# Sequence changes in an antibody Fv against a Paenibacillus DUF2573 protein

The target is a DUF2573 domain-containing protein from Paenibacillus, or possibly one domain of it.

Target sequence: MTDNLSASFDALLEKYADLLTGHTDTATVEKVKMWALYNHMHKTMPNLTRHWNNANPEGKAAVRALFEEIKQMNEAHRANEGDEQ

Starting Fv, with the heavy chain (HC) and light chain (LC) each numbered sequentially: VH: EVQLQESGPSLVKPSQTLSLTCSVTGDSITRNYWSWIRKFPGNKLEYMGYIDEDGDTLYHPSLKSRISITRDTSKNQHYLQLSSVTTEDTATYYCANGPLDYWGEGTLVTVSA VL: DIVLTQSPATLSVTPGDSVSLSCRASQSVDIALHWYQQKSHESPRLLIKYARYRQSGIPSRFSGSGSGTDFTLSINSVETEDFGMYFCQQSRSAIFTFGGGTKLEIK

The two are predicted to dock like this:
């Protein structure tokens, strides 16, 4: 993988996080990445994520907290966009 | 709209098991996780644990040997059991949704001889 | 356990005053810090979620700020219905913890 692809993909992820949550700080971008990847893994390989959840109750709880945080940021971002228009 | 209501005895003797019911309306208990919290005299709040949409539980480590959270999906209820109670377990007990957005009214349970 | 320390323990004010309530965490909770109000004989009421997101139905005079270990709930122009207890709560850990509370009372 070239450095050019990595840099351009990082910029894409920042834009994605901006549109989704209204935030582009490194911590939020990392949360959005984990959220998106977990969603994809669960949709395509649900037995993997279920097995991991059963073996990792603290991890299961942390993923739940991540999903709730992204939902809250998205809802707040959507409300602000409505107000600005 | 989610509503929660605690029910159960208000007086329990030391060494017995405290048993409470949370009745949920406005959502299925299999779609979310559900929490129990207690408030001691003196306004100290303690998170006790949860039961999730798969029926798996997570408990506060200090309660792990004495606590059980279970559910009956046909009644849309979940239950708290706390064994071997002492007077230090006297508190107002609340049920809530998992992230604590909505709380029940709370029920005072007194542990007294 | 993540310890949340609230200060002051009691805050006496006249209606119309603006106040700030502090919550400090023993380790970073990122933005996973939430604020509740509890009046006498009532259940806790969620005011602010994730440090700064005011919940539906909460008056705009309430606002929250902070991240990491230091958090503030601000009430701009306190009204008589605002008197009561205020708690912070963290959800960074799967085992939630609460602060000891700040009592907001009339001077």
């Amino acid at each position: 993988m070239t450095d050019n692809l990595s840099a351009s993909f990082d910029a894409l992820l920042e834009k994605y996080a901006d549109l989704l949550t209204g935030h582009t700080d490194t911590a939020t971008v990392e949360k959005v990445k984990m959220w998106a990847l977990y969603n994809h893994m669960h949709k395509t390989m649900p037995n993997l994520t279920r097995h991991w959840n059963n073996a990792n109750p603290e991890g299961k709880a942390a993923v739940r907290a991540l999903f709730e945080e992204i939902k809250q940021m998205n809802e707040a971002h959507r409300a602000n966009e409505g107000d600005e228009q | 709209e989610v509503q929660l209501q605690e029910s159960g005895p208000s007086l329990v003797k030391p060494s017995q098991t405290l048993s409470l019911t949370c009745s949920v309306t406005g959502d299925s208990i299999t779609r979310n996780y559900w929490s129990w919290i207690r408030k001691f005299p003196g306004n100290k709040l303690e998170y006790m644990g949860y039961i999730d949409e798969d029926g798996d539980t997570l408990y506060h480590p200090s309660l792990k040997s004495r606590i059980s959270i279970t559910r009956d999906t046909s009644k849309n209820q979940h239950y708290l059991q706390l064994s071997s109670v002492t007077t230090e377990d006297t508190a107002t007990y609340y049920c809530a949704n998992g992230p604590l957005d909505y709380w029940g009214e709370g029920t005072l349970v007194t542990v007294s001889a | 356990d993540i310890v949340l320390t609230q200060s002051p323990a009691t805050l006496s004010v006249t209606p119309g005053d603006s106040v700030s309530l502090s919550c400090r965490a023993s380790q970073s909770v990122d933005i996973a810090l939430h604020w509740y109000q509890q009046k006498s004989h009532e259940s806790p009421r969620l005011l602010i979620k994730y440090a700064r997101y005011r919940q539906s139905g909460i008056p705009s005079r309430f606002s929250g700020s902070g991240s990491g270990t230091d958090f503030t709930l601000s009430i701009n122009s306190v009204e008589t219905e605002d008197f009561g207890m205020y708690f912070c709560q963290q959800s960074r850990s799967a085992i939630f913890t609460f602060g000891g509370g700040t009592k907001l009372e009339i001077k």

All structures and effects on binding are computational predictions, not measurements.

## 1. LC p.Tyr53Phe

This CDR-L2 mutant is predicted to bind more weakly than the starting design, which remains the working design. LC Tyr53 hydrogen-bonds to target His23 and rests against Gln72, Met73 and Ala76. With phenylalanine, the Fv cannot be placed reliably. Only the hydroxyl is removed, so its hydrogen bond may help anchor this particular pose.

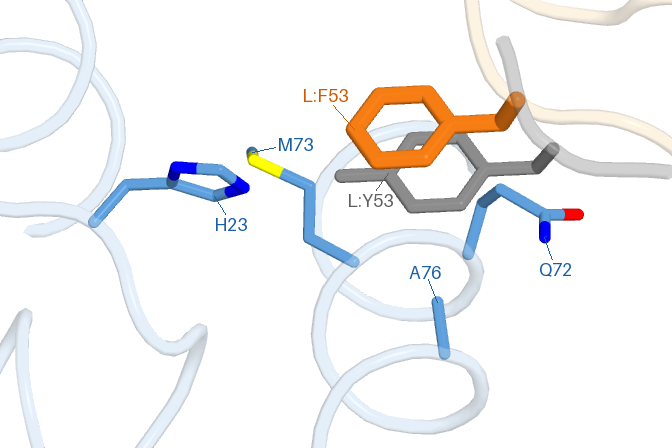
LC p.Tyr53Phe with target His23, Gln72, Met73 and Ala76, showing the old side chain in gray, the new one in orange and target residues in blue. Each close-up shows one of several predicted models, with close polar atoms joined by dashes; the description keeps to bonds found in a majority of the models.

## 2. HC p.Tyr50Asp

This CDR-H2 mutant comes out ahead in the prediction and becomes the working design. The tyrosine only grazes target Pro57, Ala61 and Arg64, whereas the aspartate forms a salt bridge with Arg64. The loop's other acids change partners: HC Glu53 releases Arg64, HC Asp54 and Asp56 turn from target Lys60 to Arg50, and HC Asp52 settles against Lys60. The gain plausibly reflects a better match between the acidic loop and this basic patch.

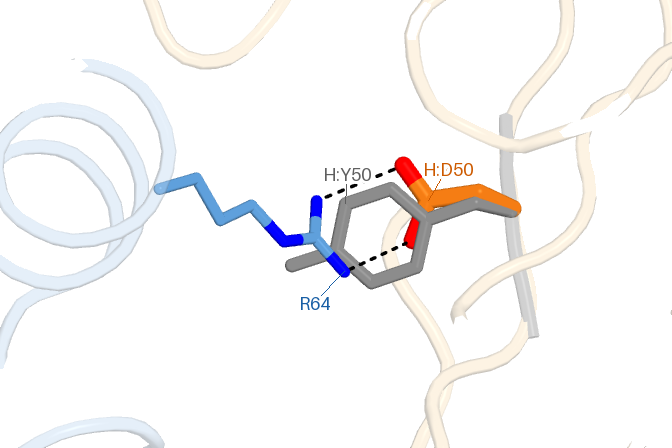
HC p.Tyr50Asp with target Arg64, the old binder superposed on the new pose.

## 3. LC p.Ser93Gly

Predicted binding is essentially unchanged, and the CDR-L3 serine stays. It lies at the fringe of target Glu58 and Ala61, and glycine still brushes Ala61, so little contact is at stake.

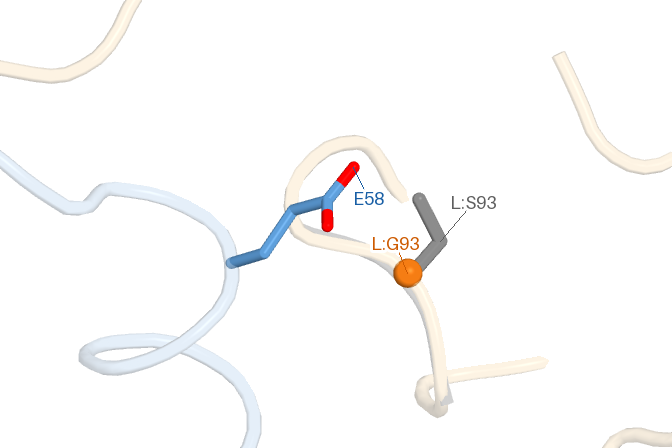
LC p.Ser93Gly with target Glu58.

## 4. HC p.Leu58Arg / LC p.Lys49Gln

The mutant is predicted to bind much more weakly and is dropped. HC Leu58, in CDR-H2, hardly reaches target Pro57, while the framework residue LC Lys49 forms a salt bridge with target Glu68 and lies against Gln72. No dependable pose emerges for the mutant. Neutralizing the lysine or adding a positive charge near the target's basic patch could each be responsible.

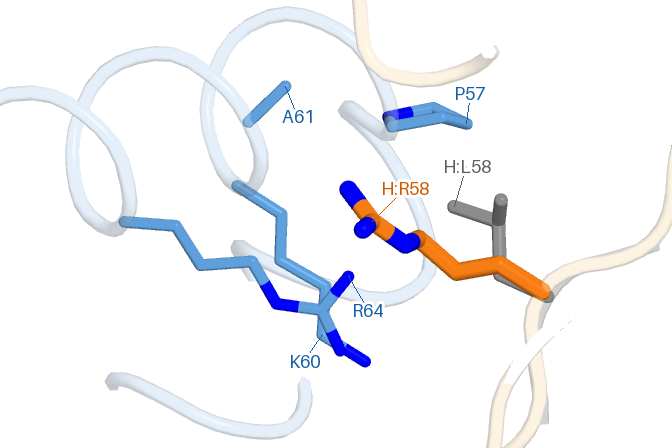
HC p.Leu58Arg with target Pro57, Lys60, Ala61 and Arg64, the mutant superposed on the earlier pose.

## 5. HC p.Asn32Asp

This CDR-H1 mutant comes out level in the prediction and is not kept. Neither residue makes lasting contact with the target, so the added charge appears to have no partner.

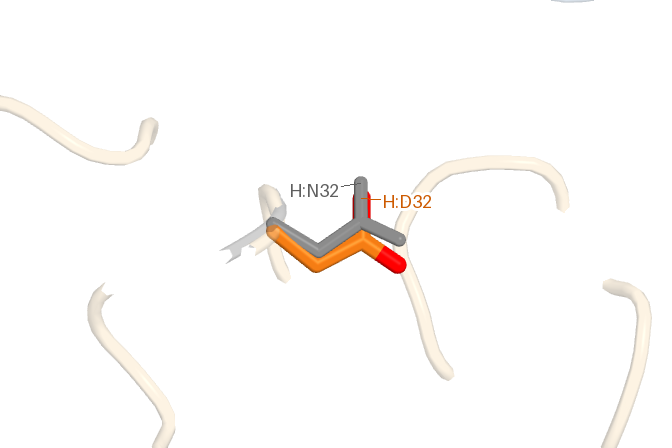
HC p.Asn32Asp, with no target residue near enough to draw.

## 6. HC p.Tyr33His / HC p.Asp54Ile

The pair falls far behind in the prediction and is discarded. HC Tyr33, in CDR-H1, packs against target Arg64, and HC Asp54, in CDR-H2, lies against target Arg50 and pairs with its charge. The mutant has no reliable pose. A smaller ring and an uncharged side chain could each loosen the hold on an arginine, but their effects cannot be separated here.

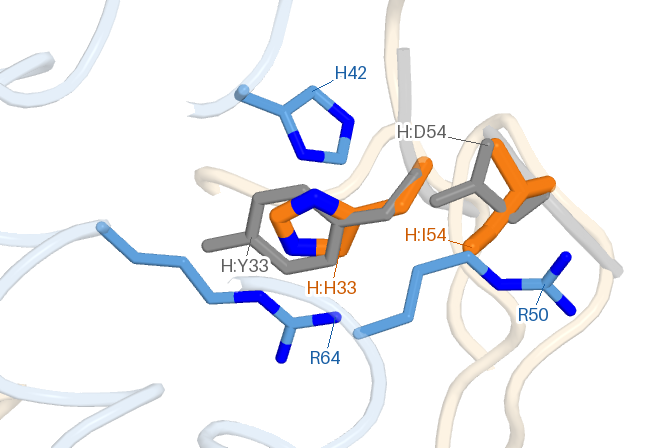
HC p.Tyr33His / HC p.Asp54Ile with target His42, Arg50 and Arg64, the mutant superposed on the earlier pose.

## 7. HC p.Asp101Arg

This CDR-H3 charge reversal is expected neither to help nor to hurt, and the aspartate stays. HC Asp101 sits near the like-charged target Glu68. Arginine turns that into a salt bridge but approaches the positive target Lys71. Meanwhile, LC Lys49 loses its bridge to Glu68, LC Gln55 its hydrogen bond to target Gln72, and LC Tyr53 its contact with target Ala76. Gains and losses seem to cancel.

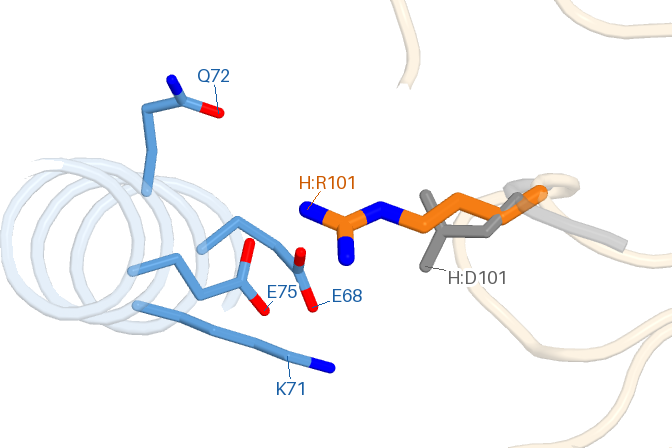
HC p.Asp101Arg with target Glu68, Lys71, Gln72 and Glu75.

## 8. HC p.Asp52Glu / HC p.Asp54Tyr

These CDR-H2 changes leave predicted binding about the same and are not adopted. The longer HC Glu52 keeps the salt bridge to target Lys60 and also reaches Arg64. HC Tyr54 gives up the bridge to target Arg50 for packing against His42, Pro46 and Arg50, plus a backbone hydrogen bond with Arg50. HC Glu53 gains a hydrogen bond to His42, while LC Ala94 loses its backbone bond to target Glu58. The broader contact brings no net benefit.

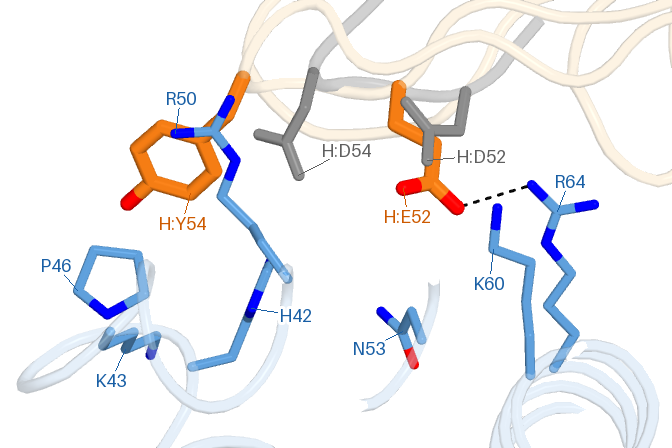
HC p.Asp52Glu / HC p.Asp54Tyr with target His42, Pro46, Arg50, Lys60 and Arg64.

## 9. LC p.Ala94Asn

This CDR-L3 change is expected to hurt binding and is set aside. The backbone of LC Ala94 hydrogen-bonds to target Glu58. Asparagine instead bonds to the backbone of target Pro57 and packs against Ala61. The new contacts may be a poor substitute for the link to Glu58.

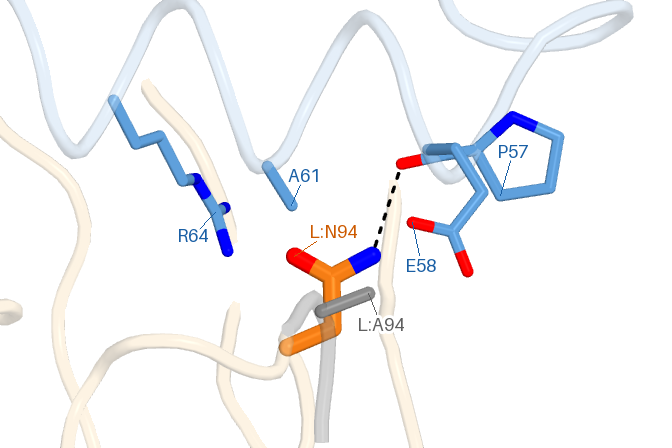
LC p.Ala94Asn with target Pro57, Glu58, Ala61 and Arg64.

## 10. HC p.Tyr33Ile / LC p.Tyr50Trp

Much weaker binding is predicted, so both tyrosines stay. HC Tyr33 packs against target Arg64, while LC Tyr50, in CDR-L2, covers target Glu68 and Glu69 and hydrogen-bonds to the backbone of Ala65. The mutant's placement is uncertain. Isoleucine offers the arginine no flat ring, and tryptophan may be too bulky against the helix. As in mutant 6, a large loss accompanies replacement of HC Tyr33, but a second change prevents firm attribution.

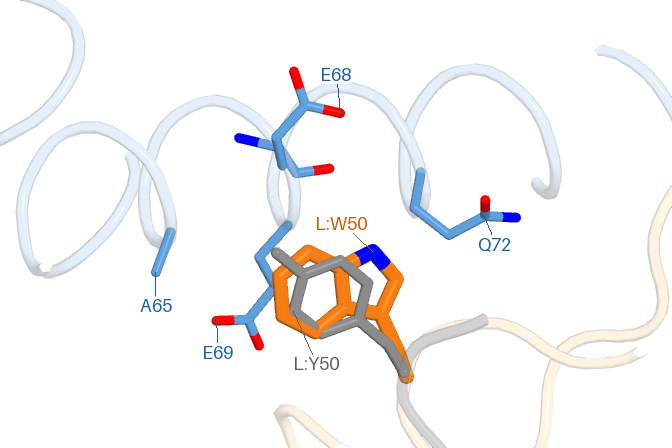
LC p.Tyr50Trp with target Ala65, Glu68, Glu69 and Gln72, the mutant superposed on the earlier pose.

## 11. LC p.Tyr53Phe

Repeated on the current working design, this change makes little difference to predicted binding and is not kept. Both rings rest on target Gln72 and Ala76. The tyrosine no longer bonds to target His23 in this background, which may explain why its hydroxyl matters in mutant 1 but is dispensable here.

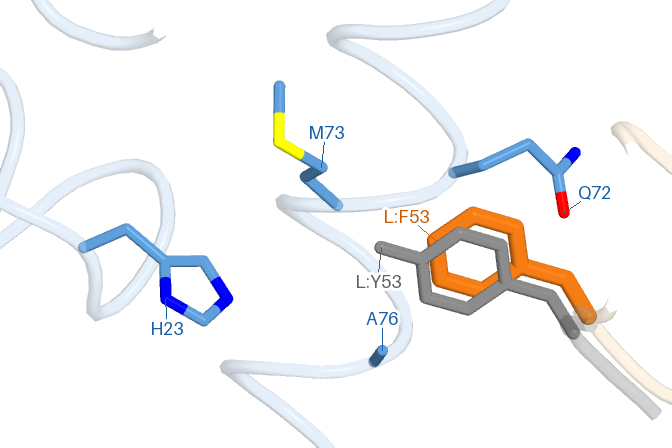
LC p.Tyr53Phe with target His23, Gln72, Met73 and Ala76.

## 12. LC p.Tyr50Leu / LC p.Phe96Tyr

The mutant is predicted to bind much more tightly and becomes the working design. LC Leu50 gives up the hydrogen bond to target Ala65 but packs against Gln72 as well as Glu68 and Glu69. In CDR-L3, LC Phe96 has no stable target contact, and tyrosine just reaches target Arg64. Elsewhere, HC Asp54 gains a hydrogen bond to target His42, LC Lys49 packs against Glu68 instead of bridging to it, and HC Pro99 loses its packing on Glu68.

A compact leucine may sit better on the hydrocarbon portions of these helix side chains. Neither change is tested alone, however, so the gain belongs to the pair.

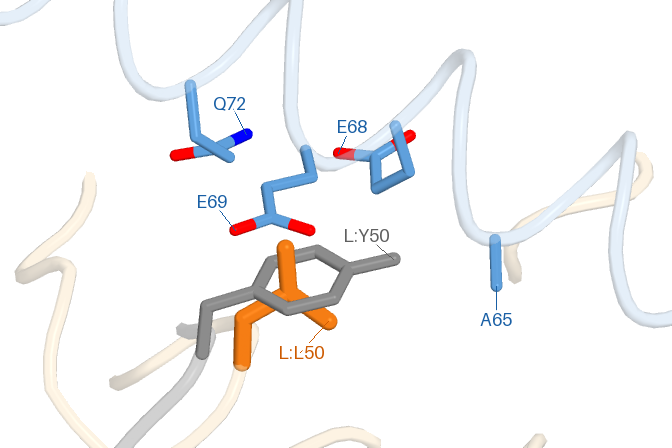
LC p.Tyr50Leu with target Ala65, Glu68, Glu69 and Gln72.

## 13. HC p.Leu58Val / HC p.Asp101Arg

This pair ties with the working design in the prediction and is not carried forward. HC position 58 stays peripheral, skimming target Lys60 instead of Pro57. HC Asp101 now forms a salt bridge with target Lys71 while lying near Glu68. Arginine removes both the attraction and the repulsion but itself sits near Lys71. Between these opposite charges, neither sign seems preferred.

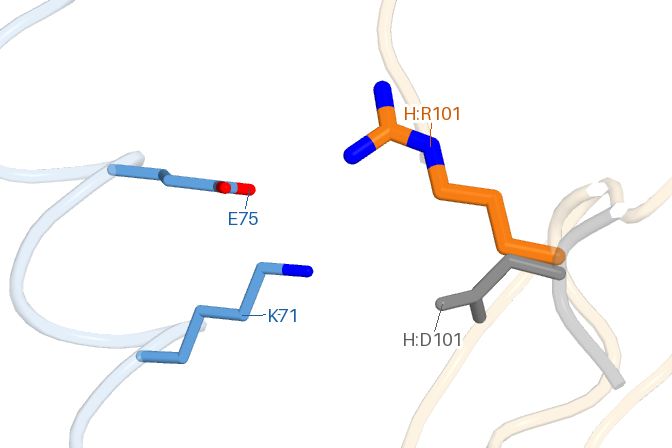
HC p.Asp101Arg with target Lys71 and Glu75.

## 14. LC p.Ala94His

Predicted binding holds steady, and alanine stays. LC Ala94 packs against target Pro57 and bonds to Glu58 through its backbone. Histidine packs against both and also hydrogen-bonds to Glu58. Set beside mutant 9, this suggests that a link to Glu58 matters more than side-chain size.

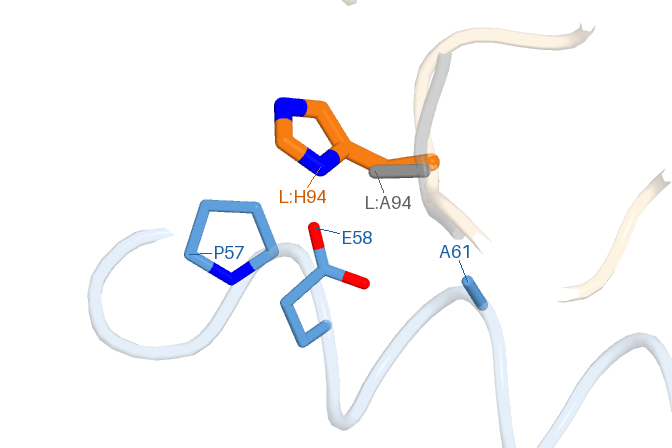
LC p.Ala94His with target Pro57, Glu58 and Ala61.

## 15. LC p.Ile31Thr

This CDR-L1 change has no clear effect on predicted binding and is not adopted. Isoleucine rests against target Glu69, while the smaller threonine makes no persistent contact. That packing appears to contribute little.

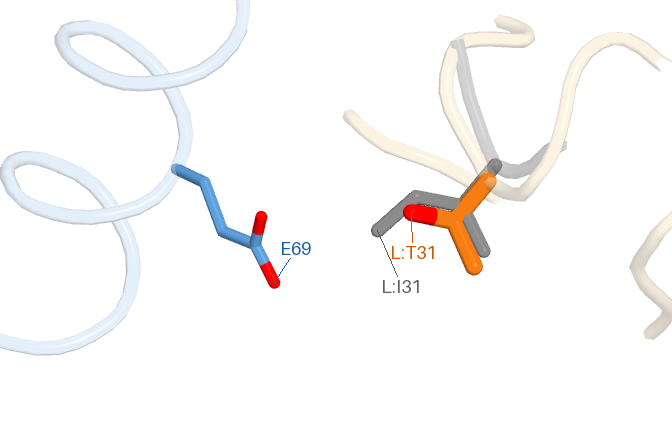
LC p.Ile31Thr with target Glu69.

## 16. HC p.Asp54Trp / HC p.Pro99Leu

The mutant comes out behind in the prediction and is dropped. Tryptophan packs against target His42, Pro46 and Arg50 but lacks the aspartate's hydrogen bond to His42. In CDR-H3, leucine only grazes target Glu68, as proline does. HC Asp56 gains packing and a hydrogen bond with target Asn54, and LC Lys49 regains its bridge to Glu68. HC Asp101 moves away from Glu68 and loses its bridge to target Lys71.

Mutant 8 tolerates a ring at HC position 54, so bulk alone is a doubtful explanation. Removing the proline may also reshape CDR-H3.

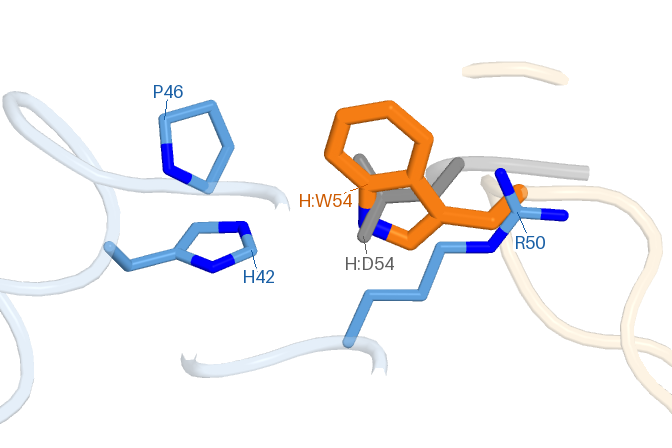
HC p.Asp54Trp with target His42, Pro46 and Arg50.

## 17. LC p.Ile31Asn

The prediction puts this mutant on a par with the working design, which is retained. Asparagine replaces packing against target Glu69 with a hydrogen bond to it. As with threonine, this position seems largely indifferent to how, or whether, it meets Glu69.

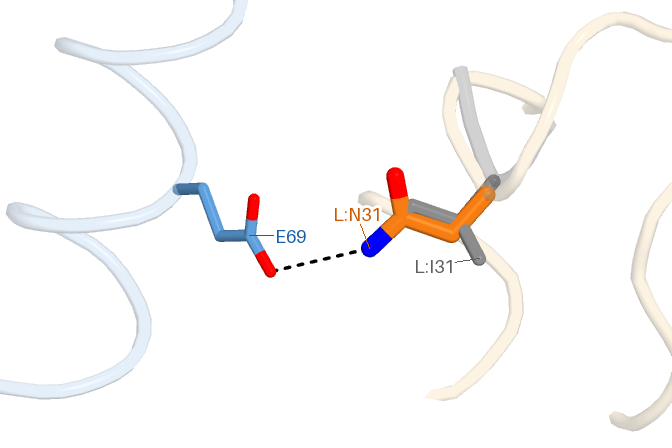
LC p.Ile31Asn with target Glu69.

## 18. HC p.Asp56Trp / LC p.Gln55Arg

The pair is predicted to bind more weakly and is not kept. In CDR-H2, tryptophan trades a salt bridge with target Arg50 for packing against Asn54. In CDR-L2, arginine loses the glutamine's hydrogen bond to target Gln72 and finds no steady partner. HC Asp54 takes up a bridge to Arg50 but releases target His42, and HC Asp101 loses its bridge to target Lys71. The net loss of polar pairing is a plausible cause, though it cannot be assigned to either change.

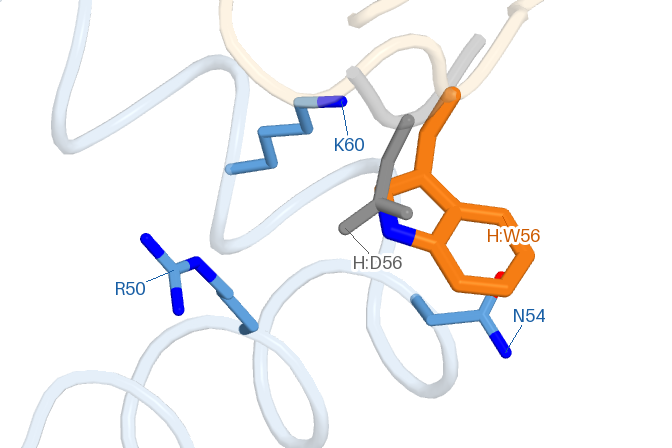
HC p.Asp56Trp with target Arg50, Asn54 and Lys60.

## The final design

Mutant 12 is the best overall, carrying HC p.Tyr50Asp / LC p.Tyr50Leu / LC p.Phe96Tyr. It is predicted to bind much more tightly than the starting design, with moderate confidence in the modelled interface.

Final sequence: VH: EVQLQESGPSLVKPSQTLSLTCSVTGDSITRNYWSWIRKFPGNKLEYMGDIDEDGDTLYHPSLKSRISITRDTSKNQHYLQLSSVTTEDTATYYCANGPLDYWGEGTLVTVSA VL: DIVLTQSPATLSVTPGDSVSLSCRASQSVDIALHWYQQKSHESPRLLIKLARYRQSGIPSRFSGSGSGTDFTLSINSVETEDFGMYFCQQSRSAIYTFGGGTKLEIK

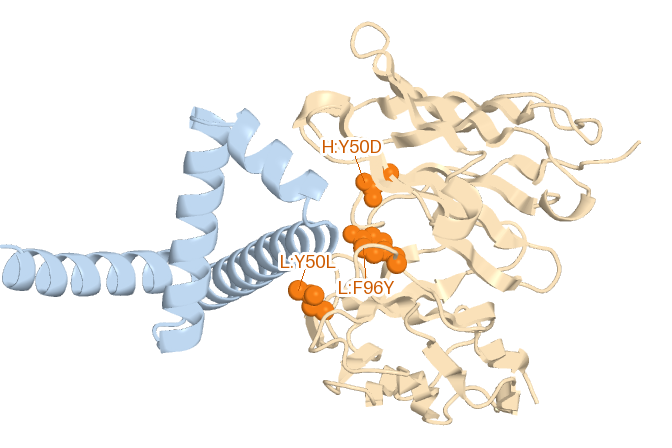
The final complex, with the target in pale blue, the binder in pale orange and side chains that differ from the start as orange spheres.

## What the target wants from a binder

On the basic side of this helical site, the predictions favor an acidic CDR-H2. HC Asp50 pairs with target Arg64, HC Asp52 with Lys60, and HC Asp56 with Arg50, while HC Asp54 contacts His42 and Arg50. The ring of HC Tyr33 against Arg64 appears worth keeping, although it is never changed alone.

Along target Glu68, Glu69 and Gln72, the predictions favor close packing by a medium-sized aliphatic residue, LC Leu50, introduced together with LC Tyr96. LC Lys49, a ring at LC position 53 and the hydrogen bond from LC Gln55 to Gln72 complete this patch. LC position 94 appears to need a hydrogen bond to target Glu58, which either alanine or histidine can supply.

LC positions 31 and 93 and HC positions 32 and 101 tolerate the substitutions tried, without predicted gain. The predictions argue against asparagine at LC position 94 and against removing a hydroxyl that is engaged with the target. With less certainty, because the changes come in pairs, they also discourage replacing CDR-H2 acids with large hydrophobic residues, adding positive charge near the basic patch, neutralizing LC Lys49 or enlarging LC position 50.